# Designing a minibinder for a phage connector protein

The target is the phage gp6-like head-tail connector protein from Parasutterella.

Target sequence: MNERDSAAEVVTLEELKHHLRVEHDADDDLIQSFGLAAAEYAEHICDRQIVRRDDSLAVCDSISDVPASIKTWIKLYVTDLYERRSLTEGGEFKIRNYDHLLDRWIIYDRIKDHANS

Starting binder: HEKSELEAFEELYEELKELEESGEISEEKFKEAFEKVLELIEENPSHAKILSGFGQALLVLIPIAKKMSEKRAKRNFQLFKSLVEKHVEKLKNQ

Computed backbone of the complex, before any changes:
Amino acid sequence: MNERDSAAEVVTLEELKHHLRVEHDADDDLIQSFGLAAAEYAEHICDRQIVRRDDSLAVCDSISDVPASIKTWIKLYVTDLYERRSLTEGGEFKIRNYDHLLDRWIIYDRIKDHANS
Amino acid sequence: HEKSELEAFEELYEELKELEESGEISEEKFKEAFEKVLELIEENPSHAKILSGFGQALLVLIPIAKKMSEKRAKRNFQLFKSLVEKHVEKLKNQ
Repeated sequence: MNERDSAAEVVTLEELKHHLRVEHDADDDLIQSFGLAAAEYAEHICDRQIVRRDDSLAVCDSISDVPASIKTWIKLYVTDLYERRSLTEGGEFKIRNYDHLLDRWIIYDRIKDHANS
Repeated sequence: HEKSELEAFEELYEELKELEESGEISEEKFKEAFEKVLELIEENPSHAKILSGFGQALLVLIPIAKKMSEKRAKRNFQLFKSLVEKHVEKLKNQ
């Protein structure tokens, strides 16, 4: 029931809305779905859990300890999703310069050396 | 004639329930949910922006689901489904 049961809100709805400057409630569930997707993608990029559930190499043990760079990355990624809200390519190339915010948290070679037998 | 936003999201929620009940959650279930969103957008262009937003979340999750355990994929699908449910409930109370 409580937030400790899920890592889905690494950045809370309130934090996301503050960053987006959204003051109404109409898009709350949408913004939360973006938060879910962004957090999953951050873990995918880093090849580790951010807030530990069952990964010995997780970044941290609690939401309050999540590095600011990861939270900022999530906020910026959610902003991109919220501003686009379109599934069609708009003809404009989008570069995510902020992806480097995750660089220091990426684990390399987690399973790569196992490919050498 | 287009459906109301509520009717469109009720249809999405029903599809998500059917997908969850029909078998194990995997990349394919996320793809089927995404295909339903595309169908609803085509049928209901005035709701395209909000539907596209939920579709974007699914689009992000699809390639990640290939590397998820079944347990993690099921949890993420259930969380997404619950957010769609909350959206439906919000629309009912307007």

All structures and changes in binding here are computed predictions, not measurements.

## Mutant 1: K49->W + S52->L + R75->N

Problem: On binder helix 3, K49 lies against the target's like-charged R85, and S52 touches target S86 and L87. On binder helix 4, R75 hydrogen-bonds to target S6. Could K49->W + S52->L + R75->N boost affinity?

Solution: No, predicted binding falls sharply, so the starting design remains the running best. Binder W49 makes a backbone hydrogen bond with target R85, and binder L52 touches target R85 and L87. However, binder N75 has no stable partner, and binder Q56 loses its hydrogen bond to the target's R85 backbone. The lost bonds may outweigh any relief from charge repulsion.

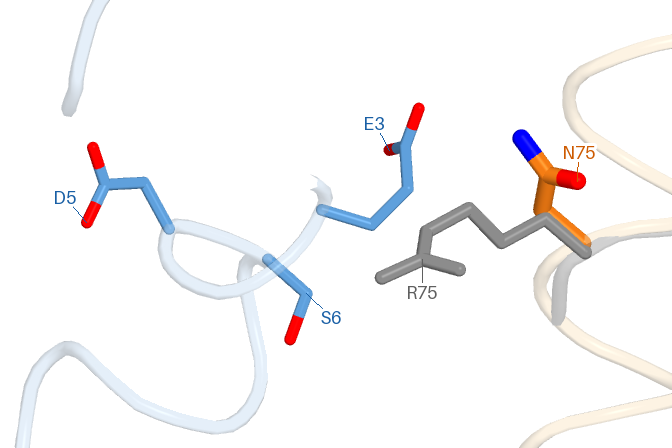
R75->N near target E3, D5 and S6, with the old side chain gray, the new one orange and target residues blue. Dashes in these pictures mark polar contacts in a single prediction; the text counts only contacts that most of the models share.

## Mutant 2: L59->Q

Problem: L59, on binder helix 3, only grazes L87 in a target loop. Would the L59->Q mutant outcompete the running best for the target?

Solution: Yes, it is predicted to win by a wide margin and becomes the running best. Binder Q59 merely brushes target R84 and L87, but nearby binder Q56 gains a hydrogen bond to the target's L81 backbone. A polar amide may suit this edge better than leucine and help its neighbor settle.

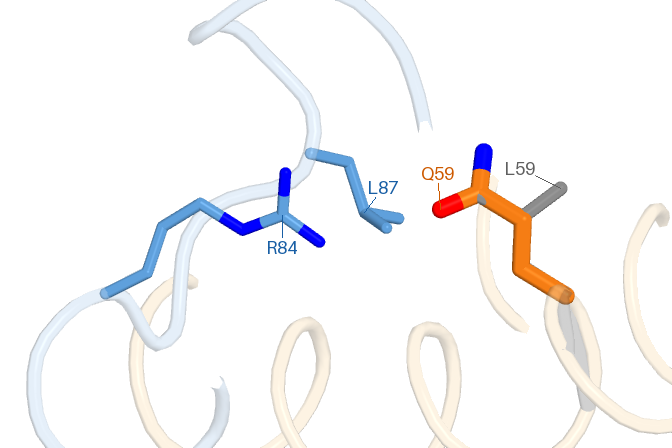
L59->Q beside target R84 and L87.

## Mutant 3: Q56->W + A57->F + R75->Y

Problem: On binder helix 3, Q56 hydrogen-bonds to the backbone of target L81 and R85, and A57 meets target S33. Binder R75 now rests against target D5. How would Q56->W + A57->F + R75->Y change the interaction?

Solution: It would be expected to weaken it greatly. The mutant cannot be placed reliably on the target, so its contacts are unknown. Large rings may crowd the interface, and tryptophan cannot reproduce the bonding of glutamine's amide.

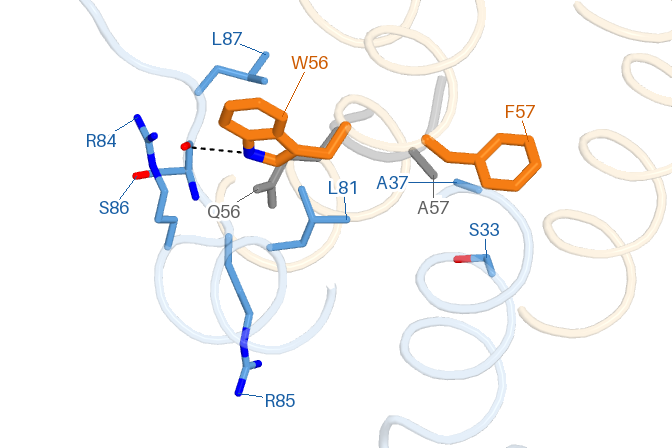
Q56->W + A57->F near target S33, A37, L81 and R85.

## Mutant 4: G55->I + Q56->E + L83->K

Problem: On binder helix 3, G55 skims target L87, and Q56 bonds to the target backbone. L83, on binder helix 4, sits against target Q32 and S33. Gain, loss or no change from G55->I + Q56->E + L83->K?

Solution: A large predicted loss, with no dependable model of the complex. Glutamate's charged side chain cannot donate hydrogen bonds to backbone carbonyls as glutamine can. That is one possible cause, though the other two mutations may contribute.

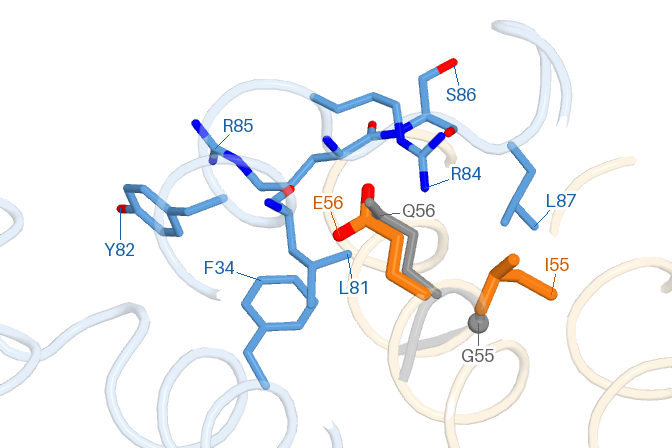
Q56->E + G55->I overlaid on the earlier design's pose, near target L81, R85 and L87.

## Mutant 5: F54->D + A57->G + R75->K

Problem: F54, on binder helix 3, covers D29, L30 and S33 of a target helix. Binder A57 also touches target S33, and binder R75 touches target D5. Is the F54->D + A57->G + R75->K mutant going to bind worse?

Solution: Yes, far worse by prediction, and its position on the target is uncertain. Aspartate would replace a broad nonpolar ring with a negative charge near target D29, while glycine may loosen the binder's helix.

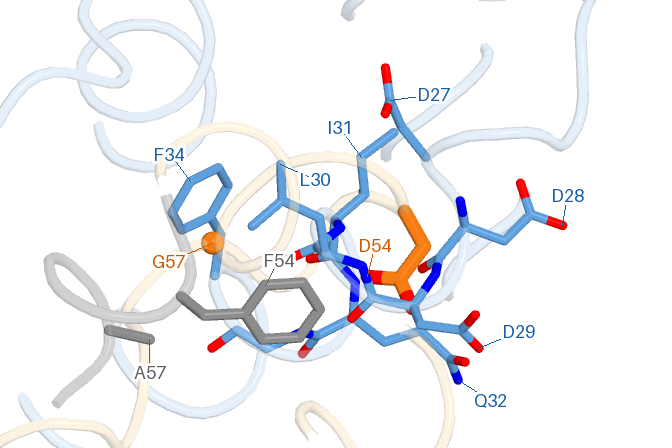
F54->D + A57->G overlaid on the earlier design's pose, near target D29, L30 and S33.

## Mutant 6: L38->H + F54->Q + L83->F

Problem: L38, on binder helix 2, just reaches target L87. Binder F54 and L83 share one target helix, the first at D29, L30 and S33, the second at Q32 and S33. How is binding affected by L38->H + F54->Q + L83->F?

Solution: Very negatively, according to the prediction, and no clear bound arrangement emerges. Losing the binder's F54 ring is again a plausible cause, but the three mutations cannot be judged separately here.

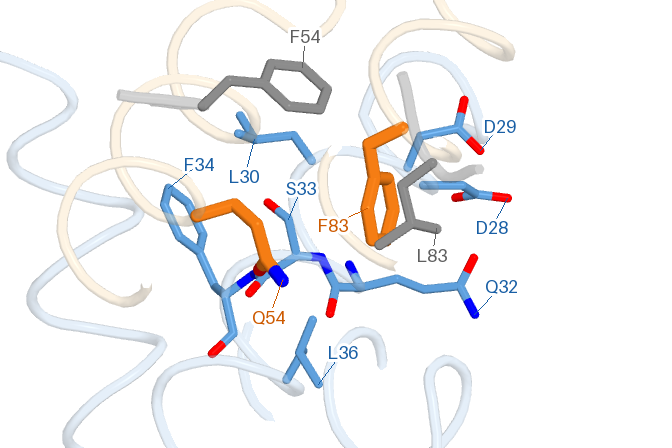
F54->Q + L83->F overlaid on the earlier design's pose, near target D29, L30, Q32 and S33.

## Mutant 7: G53->A + Q56->L + K67->R

Problem: Along binder helix 3, G53 lightly contacts target L30, F34 and R85, Q56 bonds to the target backbone, and K67 leans on target H44. Could G53->A + Q56->L + K67->R boost affinity?

Solution: No, it is predicted to reduce binding. Binder A53 meets target L30 and R85, binder L56 meets target R85 and L87, and binder R67 keeps target H44. Binder S52 gains a hydrogen bond to the target's L87 backbone, but binder K49, I50 and F54 lose target R85, L30 and S33, respectively. Leucine cannot supply glutamine's hydrogen bonds, and alanine's added methyl may nudge the helix aside.

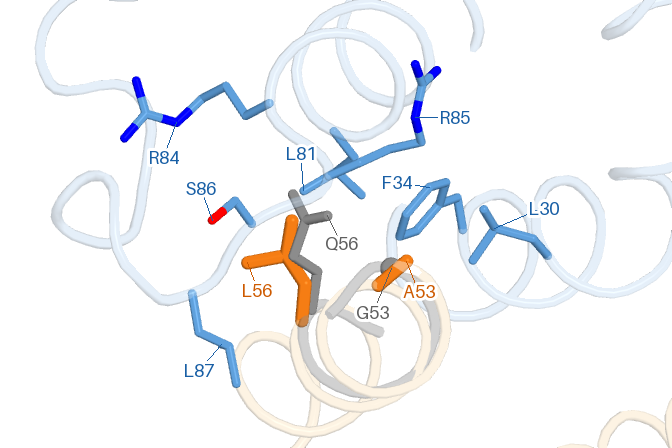
Q56->L + G53->A among target L30, F34, L81, R85 and L87.

## Mutant 8: F54->M

Problem: The ring of binder F54 spans target D29, L30 and S33. Would the F54->M mutant, with a flexible nonpolar chain there, outcompete the running best?

Solution: No, it is predicted to lose heavily. Binder M54 keeps only target L30. Binder I50 also slips off target L30, and binder F80 off target S33. Hydrophobicity alone seems insufficient: the flat ring probably both covers this patch and supports the packing around it.

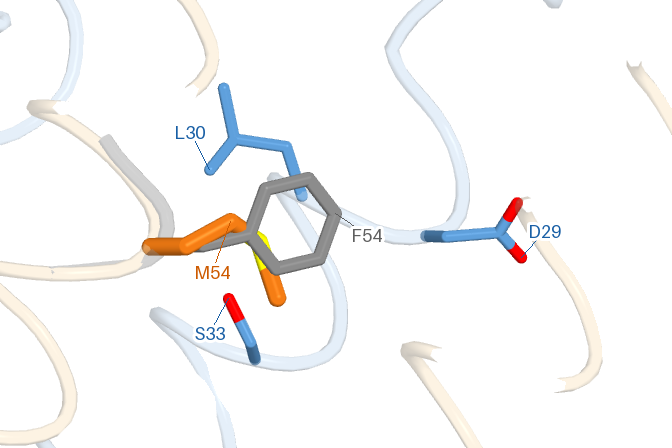
F54->M beside target D29, L30 and S33.

## Mutant 9: V60->I

Problem: V60, on binder helix 3, nestles against target A37, Y41 and Y77. How would V60->I change the interaction?

Solution: It is expected to change little, so the running best keeps valine. Binder I60 holds the same partners and also reaches target L81. This largely nonpolar patch apparently has room for another carbon without rewarding it.

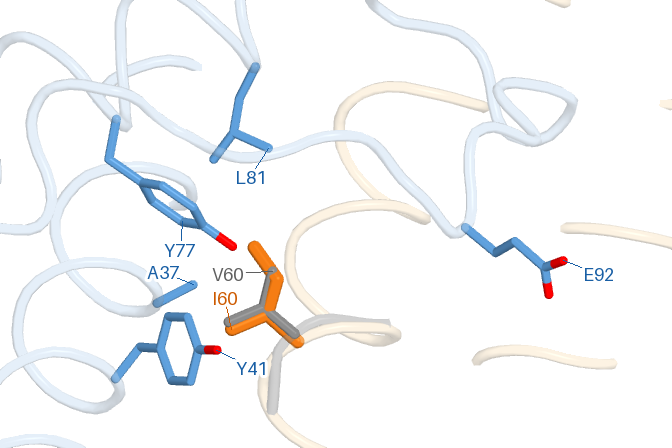
V60->I among target A37, Y41, Y77 and L81.

## Mutant 10: V60->D + K67->D + N76->Q

Problem: Binder V60 faces target A37, Y41 and Y77, and binder K67 touches target H44. N76, on binder helix 4, hydrogen-bonds to target E40. Gain, loss or no change from V60->D + K67->D + N76->Q?

Solution: A steep computed loss, without a trustworthy bound structure. Burying aspartate in a nonpolar patch is probably costly, and added negative charge may be unwelcome near target E40 and E43. The effect of the longer amide at binder position 76 is unresolved.

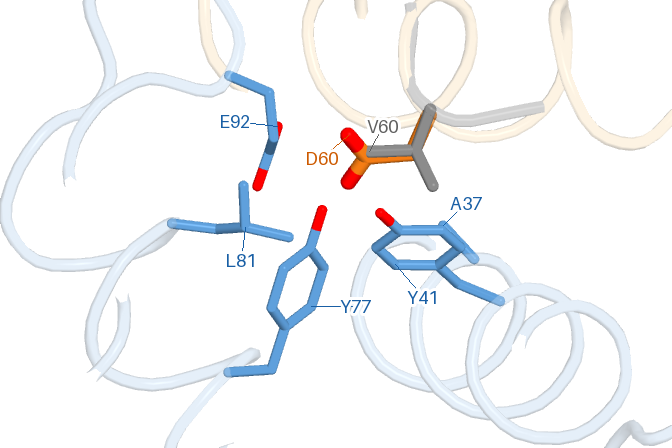
V60->D overlaid on the earlier design's pose, near target A37, Y41, Y77 and L81.

## Mutant 11: F54->I + Q59->Y + R72->I

Problem: Binder F54 covers target D29, L30 and S33, and binder Q59 brushes target R84 and L87. R72, on binder helix 4, forms salt bridges with target E40 and E43, close to the target's like-charged R53. Is the F54->I + Q59->Y + R72->I mutant going to bind worse?

Solution: Yes, modelled binding is much worse, and the binder's placement is unreliable. Isoleucine can replace neither a flat ring nor a salt bridge, and the favorable glutamine at binder position 59 is gone too. Any of these could matter.

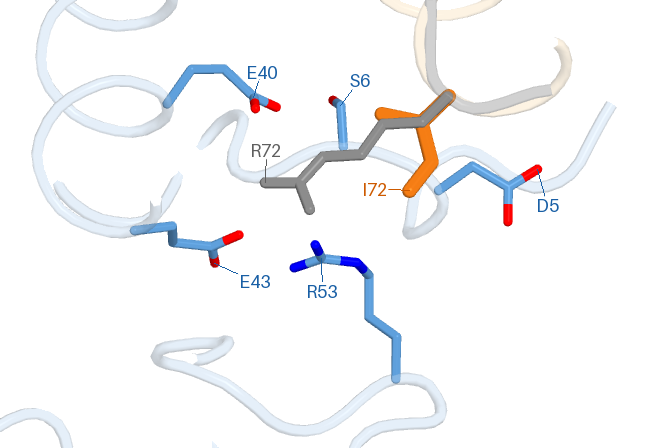
R72->I overlaid on the earlier design's pose, near target E40, E43 and R53.

## Mutant 12: R72->Y + F80->I + H87->E

Problem: Along binder helix 4, R72 pairs with target E40 and E43, F80 touches target S33, and H87 makes a backbone hydrogen bond with target D29. How is binding affected by R72->Y + F80->I + H87->E?

Solution: Negatively, with a large predicted drop and a complex too uncertain to interpret. Removing a positive charge and adding a negative one probably suits this acidic face of the target poorly.

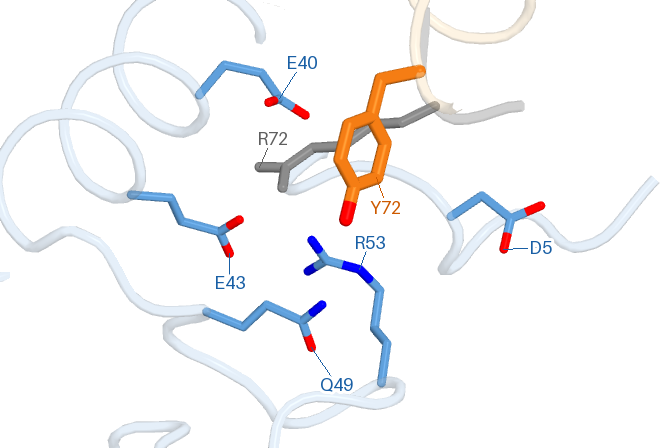
R72->Y overlaid on the earlier design's pose, near target D5, E40, E43 and R53.

## Mutant 13: K49->R + A57->V + N76->H

Problem: Binder K49 lies against target R85, binder A57 meets target S33, and binder N76 hydrogen-bonds to target E40. Could K49->R + A57->V + N76->H boost affinity?

Solution: No, it is expected to reduce binding greatly. Binder R49 adds a salt bridge to target D27, binder V57 adds contact with target F34, and binder H76 keeps the bond to target E40. Yet binder S52 and F54 lose target S86 and S33, respectively, and binder Q56 loses its bond to the target's R85 backbone. Branched valine may wedge the helices apart, although it is not tested alone.

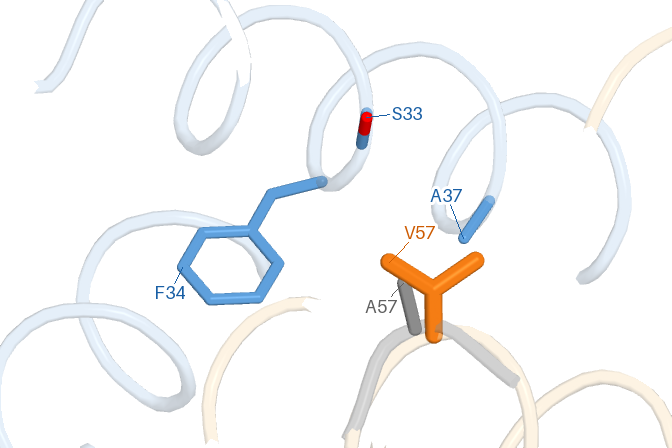
A57->V beside target S33, F34 and A37.

## Mutant 14: F54->A

Problem: F54->A trims the binder's ring over target D29, L30 and S33 to a methyl group. Would this mutant outcompete the running best?

Solution: No, it is predicted to fall far behind, with no well-defined way of sitting on the target. Since nothing else changes, this supports the inference that binder F54 anchors the interface.

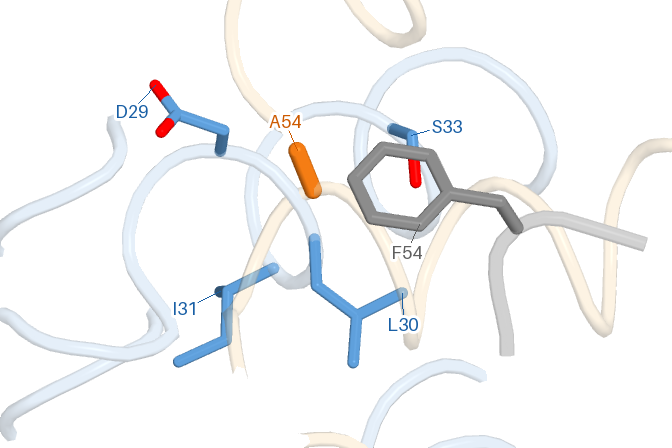
F54->A overlaid on the earlier design's pose, near target D29, L30 and S33.

## Mutant 15: L38->V

Problem: L38, on binder helix 2, makes only glancing contact with target L87. How would L38->V change the interaction?

Solution: Predicted binding stays about level, and the mutation is not kept. Binder V38 still grazes target L87, while binder S52 no longer rests against that residue. This peripheral position seems to tolerate a smaller nonpolar side chain.

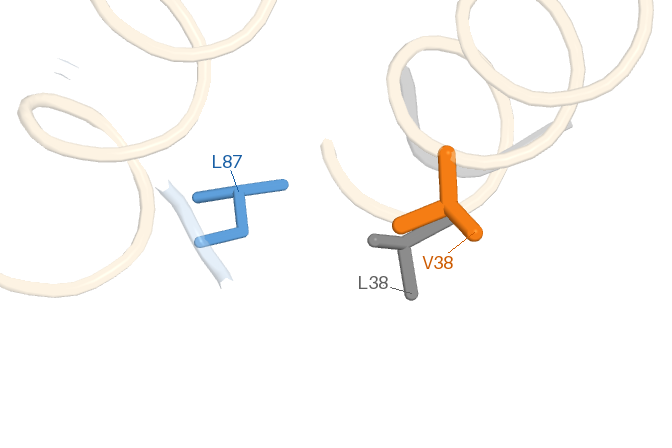
L38->V near target L87.

## Mutant 16: K86->N

Problem: K86, on binder helix 4, forms a salt bridge with target D29 and a hydrogen bond with target Q32. Gain, loss or no change from K86->N?

Solution: Essentially no computed change, so lysine stays. Binder N86 only skims target D29, and binder K90 loses a hydrogen bond to the target's A26 backbone. These losses do not explain the level result, though exposed polar contacts may be worth little when water competes for them.

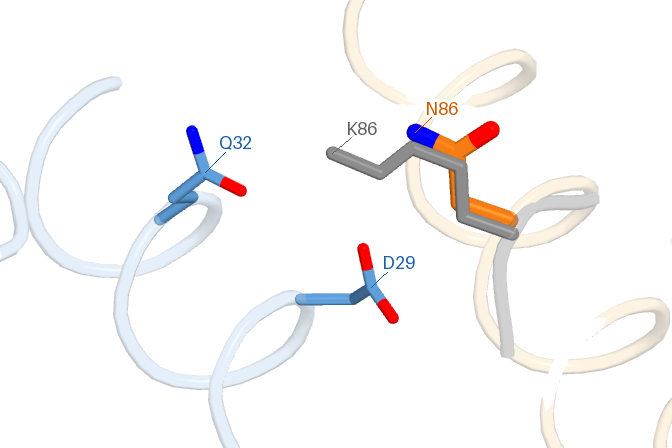
K86->N near target D29 and Q32.

## Mutant 17: P63->K + L83->F + H87->R

Problem: P63, in binder helix 3, has no lasting target contact. On binder helix 4, L83 touches target Q32 and S33, and H87 meets target D29 with a backbone hydrogen bond. Is the P63->K + L83->F + H87->R mutant going to bind worse?

Solution: No, it is predicted to bind better and becomes the running best. Binder K63 reaches target Y41, binder F83 extends its contacts to target L36, and binder R87 forms a salt bridge with target D29. Binder L61, M68 and F80 give up contact with target A37, E40 and S33, respectively. A proline-free stretch of helix, broader packing and better charge pairing could each help, but none is isolated. L83->F also appears in mutant 6, so a losing combination need not rule out each of its mutations.

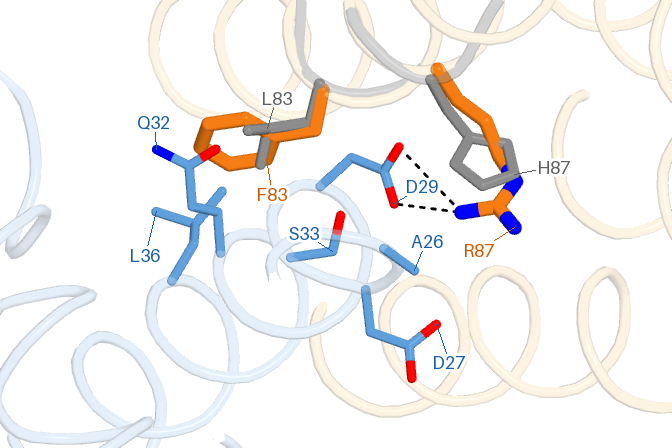
L83->F + H87->R beside target D29, Q32, S33 and L36.

## The overall best design

The best design carries L59->Q + P63->K + L83->F + H87->R. It is predicted to bind far better than the start, and its interface is modelled with confidence.

Final sequence: HEKSELEAFEELYEELKELEESGEISEEKFKEAFEKVLELIEENPSHAKILSGFGQALQVLIKIAKKMSEKRAKRNFQLFKSFVEKRVEKLKNQ

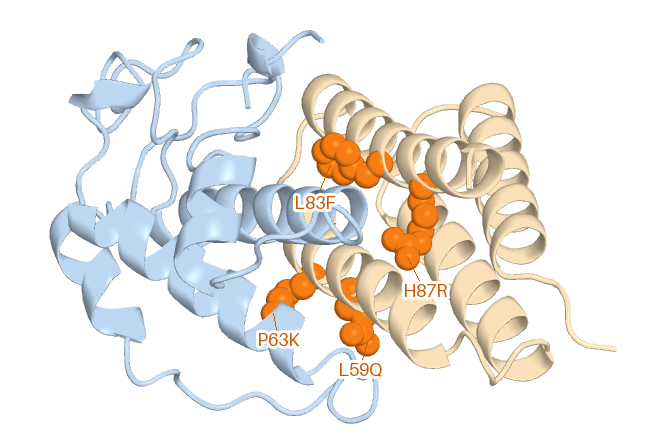
The final complex, with the target pale blue, the binder pale orange and side chains that differ from the start as orange spheres.

## What this target wants from a binder

On binder helix 3, the predictions most clearly favor phenylalanine at 54, over target D29, L30 and S33, and glutamine over leucine at 59. Single mutations support both. Valine and isoleucine serve about equally at binder position 60, against target A37, Y41 and Y77. Combined mutations suggest keeping binder Q56 for its bonds to the target's L81 and R85 backbone, along with the binder's small G53 and A57.

On binder helix 4, the predictions favor positive charges facing acidic residues: binder R72 at target E40 and E43, and binder R87 at target D29. The support comes from combinations, as it does for aromatic F83 and for K63 on the binder's neighboring helix. Binder positions 38 and 86 appear more forgiving.

The predictions disfavor replacing the binder's F54 ring, even with methionine. They also disfavor combinations that enlarge binder position 57, remove the amide at 56, or put acidic side chains along the binding face. Extra contacts seem to help little when the binder's F54 and Q56 lose their hold.